# Reading a minibinder interface through its mutants

The target is a DUF3846 domain-containing protein from Streptomyces.

Target sequence: MRIMTVTPTDVVYEVHSADATSLTTLQAECGGPVEAISLTADRVMWVHEDGKSLGQPFNRRATAALKAAGRAFPGDWIAGTAVITGRKGPETTSLTDEQLARTYQDLAIR

Starting binder: SKKKKKLLKLLKKLREAVEKAIDDFSDETKKEVLEIIEELEENTDDYKEIKSLLNYVAVVIEDVGEDSDDVDEVFDVLNAINEFIKKLE

Folding the sequences together gives this model.
Amino acid sequence: MRIMTVTPTDVVYEVHSADATSLTTLQAECGGPVEAISLTADRVMWVHEDGKSLGQPFNRRATAALKAAGRAFPGDWIAGTAVITGRKGPETTSLTDEQLARTYQDLAIR
Amino acid sequence: SKKKKKLLKLLKKLREAVEKAIDDFSDETKKEVLEIIEELEENTDDYKEIKSLLNYVAVVIEDVGEDSDDVDEVFDVLNAINEFIKKLE
């Protein structure tokens, strides 16, 4: 199983493991309790549920991906580390090759 | 409180400086925004939420050029400042 992590320090990496989509792994990557933000019908962004309240830094790449998905309201931003996973209905899934490529494209900023 | 009132005054000053920068993306207008951010950082020891907002504003303002994508990003920052001011008022 594979997911993508993006940090506010411009580090983008894949996590490959049997439990990559587990709540335990998502919480470990984001540094605490997480909330889900639907990007599309088949991709979800996971972030710390209190990232702004904790003063976590602006994540420009994650914010760009939120905007690329058409999910950002005016004045929305992502604070802290974000994780992108696949989705099938209510199920959190591994990223497919197509979802991974799209996610890299969404995370690319100039 | 006195801390909250000072914080609101500085945030409104930041909003005005960002509005000026939207009208004129110059080194001078960007410097004014960053100076106000520095003053806010000195006065926000109790408000971690403001730390995240100030980082957002600083990153966007430091990288802004003159193309249309930069203008949209600065308007988003202005909206974030406005929402925070409303929250405190």

All structures and outcomes here are computed predictions; none has been measured in an experiment.

## The polar contacts of helices 3 and 4

Is the binder mutant N55E/E73Q/D76N a favourable change for predicted binding?

Prediction: No, strongly unfavourable. Two helix 4 acids become neutral amides, giving up salt bridges to target R60 and K67. On helix 3, E55 keeps the hydrogen bond to target F58's backbone, but S52 loses its bond to target Q56 and D63 its bridge to target R60. The starting binder remains the parent sequence, the best design so far.

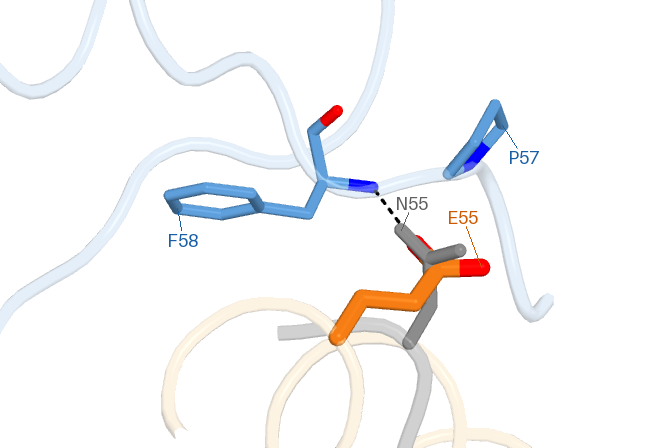
N55E beside target P57 and F58, with the old side chain gray, the new one orange and target residues blue. The close-ups each come from a single predicted structure, whose polar contacts are dashed; the text counts only contacts that most of the models share.

Is V60L/D63E/E73V a predicted gain, loss or neutral change?

Prediction: A large loss. In the parent sequence, V60 grazes target F58, while D63 and E73 both pair with target R60. Valine cannot replace that charge at 73, but the mutant has no reliable modelled placement, so the cause is uncertain.

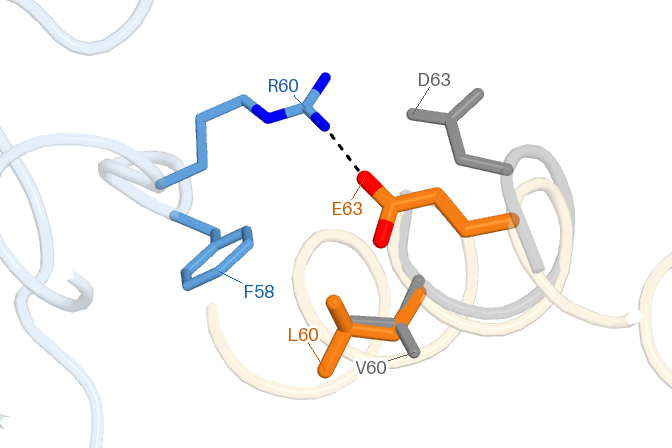
D63E and V60L with target F58 and R60.

True or false: E49A/S52T/E73Q strengthens predicted binding?

Prediction: False; binding gets much weaker, and no dependable complex emerges. Originally E49 rests against target K52, and S52 hydrogen-bonds to target W77 and the backbone of target Q56. Threonine's extra methyl may crowd that spot, though removing two acids could also matter.

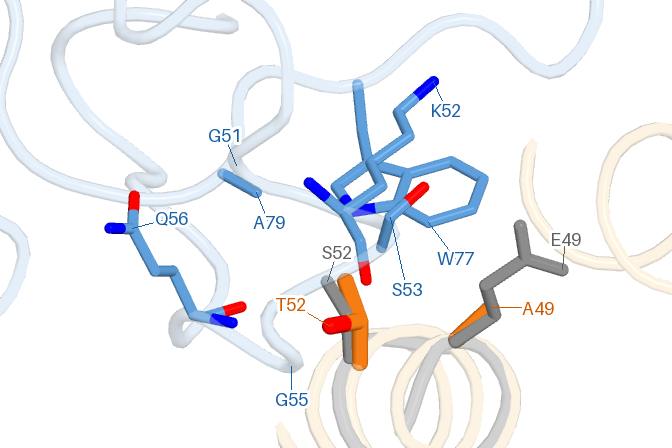
S52T and E49A overlaid on the parent pose, near target K52, Q56 and W77.

## The middle of helix 3

Would Y56H/V60A/D63S be expected to bind any differently from the parent sequence?

Prediction: Yes, far more weakly. Y56 lies against target F58 and W77, and histidine offers a smaller, more polar ring. The mutant also shortens V60 and removes an acid that pairs with target R60. Its own contacts cannot be assigned with confidence.

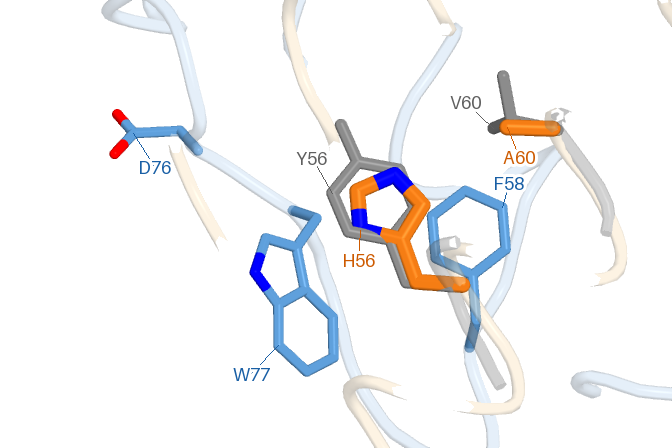
Y56H and V60A with target F58, D76 and W77.

Is K51Q/N55S/D63E modelled to bind more tightly or more loosely than the parent sequence?

Prediction: More tightly, and it becomes the parent sequence. Q51 skims target G55 as lysine did. S55 retains asparagine's contact with target P57 and hydrogen bond to target F58's backbone, and E63 keeps the salt bridge to target R60. Such similar contacts do not reveal which mutation helps.

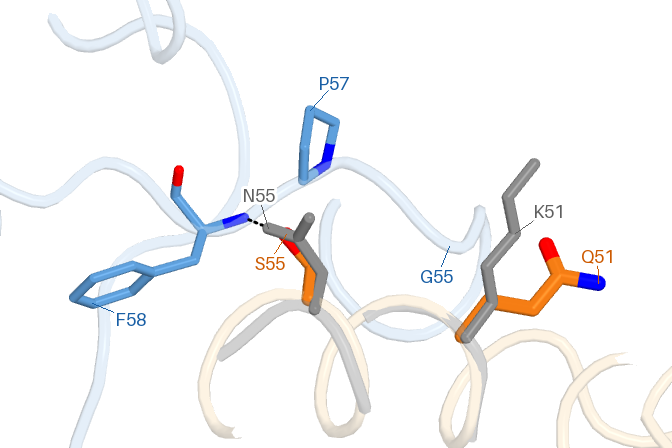
N55S and K51Q with target G55, P57 and F58.

Could you say whether Y56A favours predicted binding?

Prediction: No, it is highly unfavourable. Alanine removes the ring that meets target F58 and W77, and the binder finds no convincing position. Since this is the only mutation, we can infer that packing against those aromatics anchors the interface.

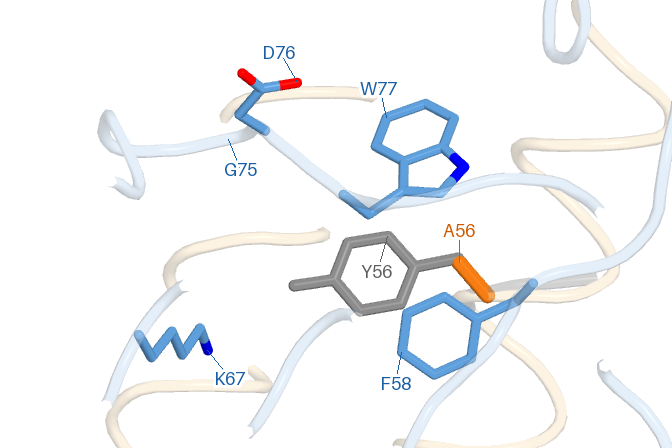
Y56A amid target residues including F58 and W77.

## Helix 4 and a loop outside the interface

How would you label N79A for predicted binding: gain, loss or neutral?

Prediction: Gain, and the mutation is carried forward. Both asparagine and alanine sit against target P74. Alanine probably suits that nonpolar ring better than an amide does, and it also favours helix formation.

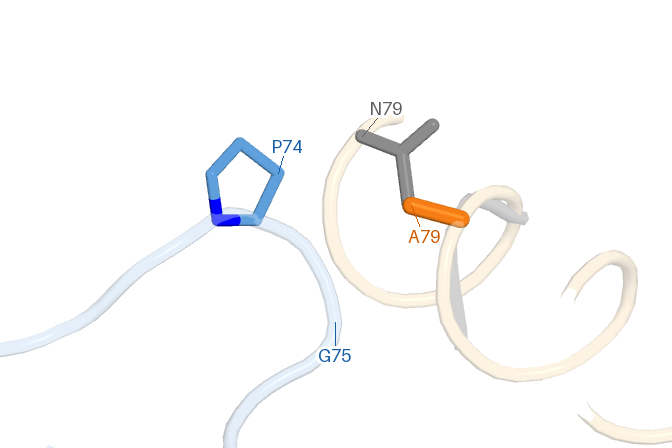
N79A beside target P74 and G75.

True or false: E16K/Q51K/A79N/A80G improves predicted binding?

Prediction: False; binding weakens. A79N undoes the previous gain, while A80G loses the methyl that meets target G75 and W77, leaving only a glancing contact with the former. Position 51 still skims target G55, and position 16 on helix 1 makes no lasting contact, so the helix 4 changes are the likelier causes.

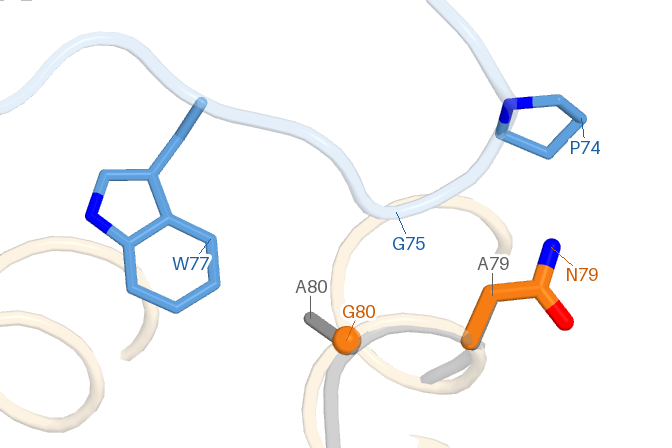
A79N and A80G with target P74, G75 and W77.

Would S26T make any difference to predicted binding?

Prediction: No, essentially none. Neither side chain at this loop position engages the target consistently, and the parent sequence keeps serine.

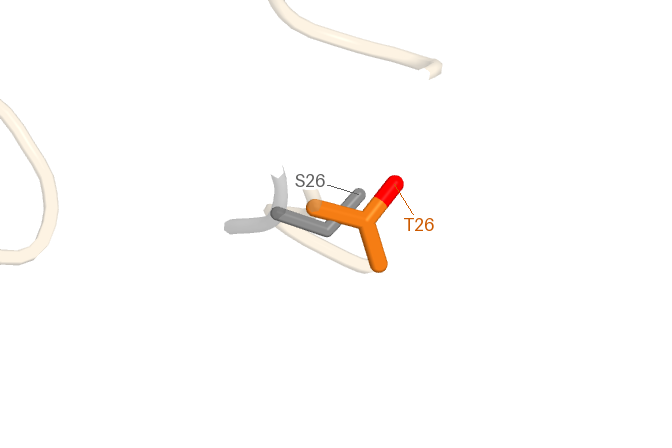
S26T, with no target residue near enough to draw.

## Along helix 3 and beyond

Should we expect E16S/K48G/Y56F to bind more tightly or more loosely?

Prediction: Neither; it binds about as well and is not kept. F56 meets target F58 and W77 as tyrosine does, suggesting that the hydroxyl is dispensable. K48G trades packing against target L54 for a backbone-to-backbone hydrogen bond with target G55. E63 adds packing against target R60, and position 16 stays uninvolved.

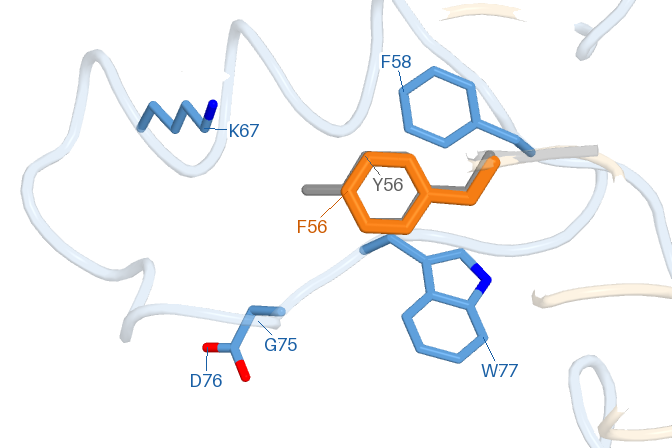
Y56F amid target residues including F58 and W77.

Is S55E a favourable mutation for predicted binding?

Prediction: No, very unfavourable. Glutamate keeps serine's contacts and adds packing against target F58, while Y56 gains a hydrogen bond to target K67. Yet S52 loses its hold on target G55 and the backbone of target Q56, just as in the first mutant containing E55. The long, charged side chain may shift the helix, costing more than the new contacts repay.

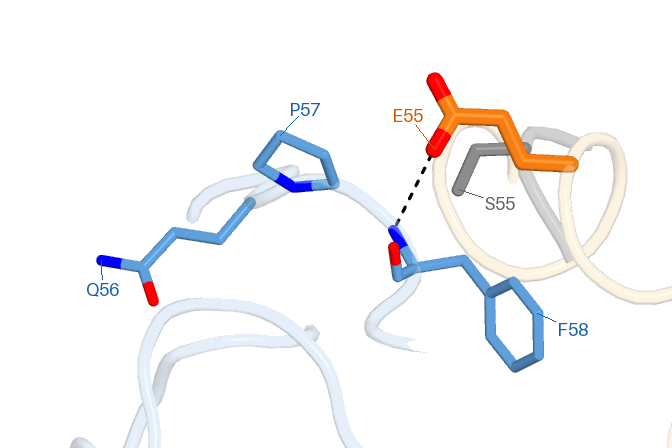
S55E with target Q56, P57 and F58.

Does K48G/V60I/D67T/E89Q count as a predicted gain, loss or neutral change?

Prediction: Gain, and all four mutations enter the parent sequence. I60 reaches target F58, where valine had no steady contact, plausibly extending the hydrophobic patch. G48 again exchanges packing against target L54 for a backbone bond to target G55. Loop positions 67 and 89 make no lasting contact before or after. No mutation here is tested alone, so credit stays with the group.

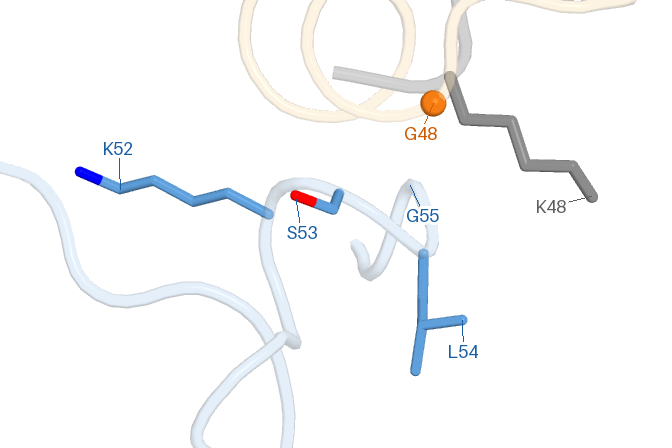
K48G beside target K52, S53, L54 and G55.

True or false: E42K strengthens predicted binding?

Prediction: False; binding is essentially unchanged. This helix 2 position has no stable contact with the target under either charge, and E42 stays.

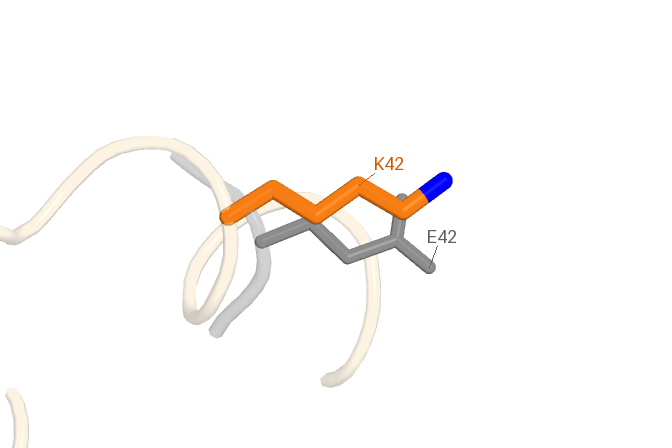
E42K, with no target residue within drawing range.

## The binding face across both helices

Would E49D/S55T/I60R/E63M be expected to bind differently from the parent sequence?

Prediction: Yes, much more weakly. With no trustworthy complex, we must reason from the old contacts. Arginine puts charge where I60 meets target F58, and methionine cannot form a salt bridge with target R60. The other mutations alter side chains facing target K52 and P57.

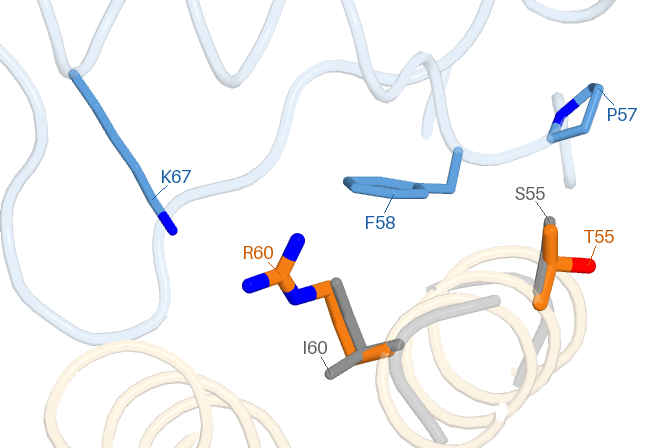
S55T and I60R overlaid on the parent pose, near target P57, F58 and K67.

Is L53F/S55G/D76R/A79I modelled to bind more tightly or more loosely?

Prediction: Far more loosely, with its placement unresolved. D76R could turn attraction to target K67 into repulsion. Bulkier residues may also crowd target W77 at position 53 and target P74 at position 79, while glycine removes the S55 hydroxyl.

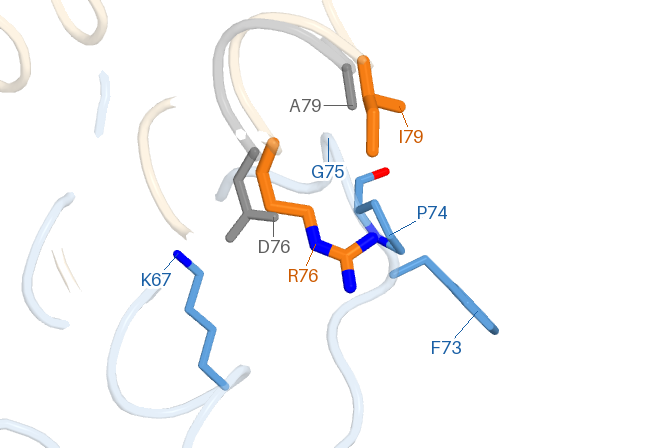
D76R and A79I overlaid on the parent pose, near target K67 and P74.

Can you tell whether G48S/Q51I/S52P/L53N favours predicted binding?

Prediction: No, it is strongly unfavourable, and no clear binding arrangement appears. Proline cannot make S52's side-chain hydrogen bonds and may distort helix 3, while asparagine replaces the leucine against target W77 with a polar group. The changes at 48 and 51, beside target G55, could contribute too.

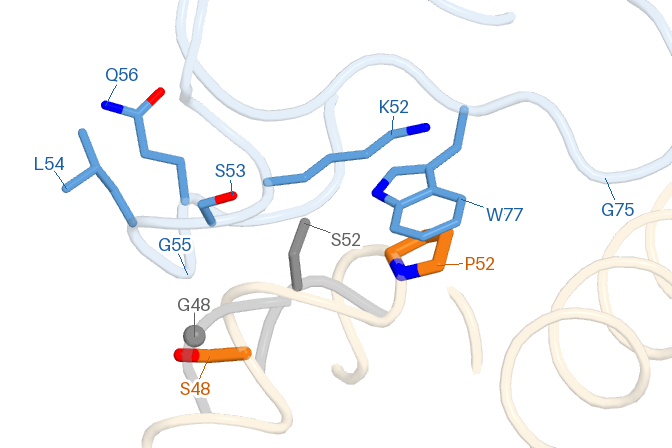
S52P and G48S overlaid on the parent pose, near target G55, Q56 and W77.

Which label fits the predicted effect of E49D/S52N/A80K: gain, loss or neutral?

Prediction: Loss, by a wide margin. The small S52 and A80 both nestle against target W77, where larger residues may not fit, and E49D shortens a side chain facing target K52. The modelled complex is too uncertain to confirm any crowding.

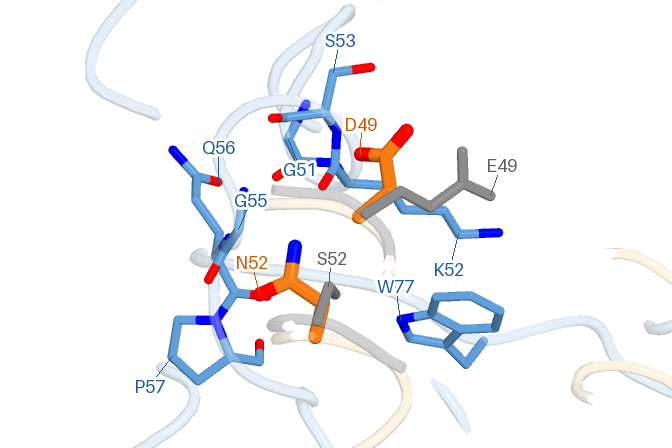
S52N and E49D overlaid on the parent pose, near target K52, Q56 and W77.

True or false: S55T/Y56H/E63F/E73K tightens predicted binding?

Prediction: False; binding is much weaker, with no settled position on the target. Likely costs include the smaller ring against target F58 and W77 and the missing acid for target R60. Threonine also adds a branch beside target P57, and K73 brings positive charge near target K67.

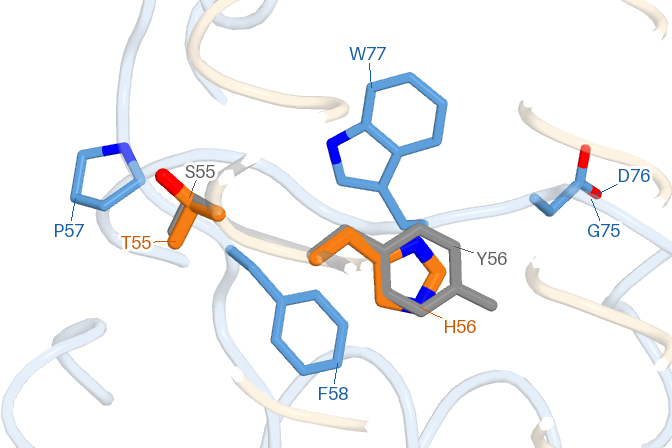
S55T and Y56H overlaid on the parent pose, near target P57, F58 and W77.

Would Q51W/Y56H/E63V/A80M change predicted binding?

Prediction: Yes, it weakens greatly. Histidine again replaces the tyrosine anchor, and valine cannot pair with target R60. Large residues arrive at 51, beside target G55, and at 80, against target G75 and W77. Without a reliable complex, the blame cannot be divided.

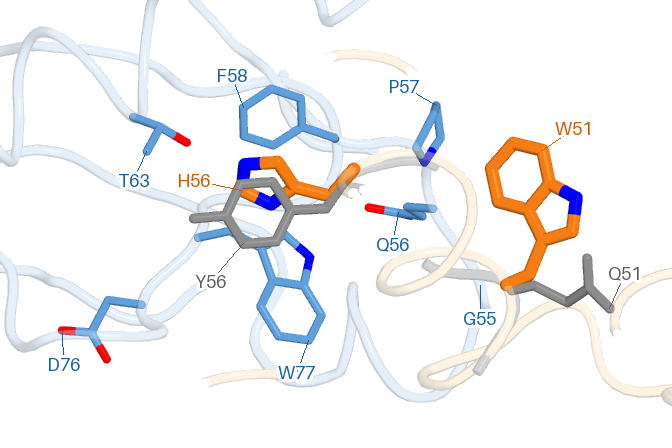
Y56H and Q51W overlaid on the parent pose, near target G55, F58 and W77.

## The whole interface

The best design carries K48G/K51Q/N55S/V60I/D63E/D67T/N79A/E89Q. It is predicted to bind far better than the starting binder, with a confidently modelled interface.

Final binder: SKKKKKLLKLLKKLREAVEKAIDDFSDETKKEVLEIIEELEENTDDYGEIQSLLSYVAVIIEEVGETSDDVDEVFDVLAAINEFIKKLQ

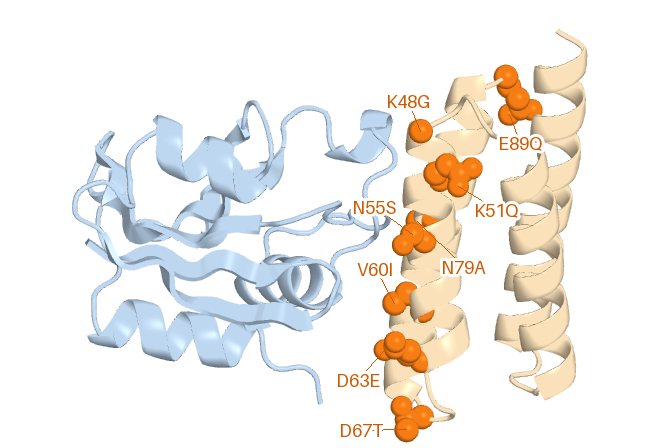
The final complex, with the target pale blue, the binder pale orange and side chains that differ from the start as orange spheres.

What does this target want from a binder? The predictions favour hydrophobic cover for target F58 and W77, centred on an aromatic ring at binder position 56, either tyrosine or apparently phenylalanine, and supported by L53, V59 and I60.

Around that core they favour small residues. S52 and S55 hydrogen-bond to the backbone of the target loop containing Q56 and F58, while A79 and A80 fit against target P74 and G75. G48 and E49 add backbone bonds to target G55 and K52, and acids at 63 and 76 pair with target R60 and K67.

The clearest things to avoid, each tested alone, are alanine at 56 and glutamate at 55, and alanine is preferred to asparagine at 79. With less certainty, the combined mutants argue against histidine at 56, bulk at 52 or 80, and removing or reversing the charges at 63 and 76.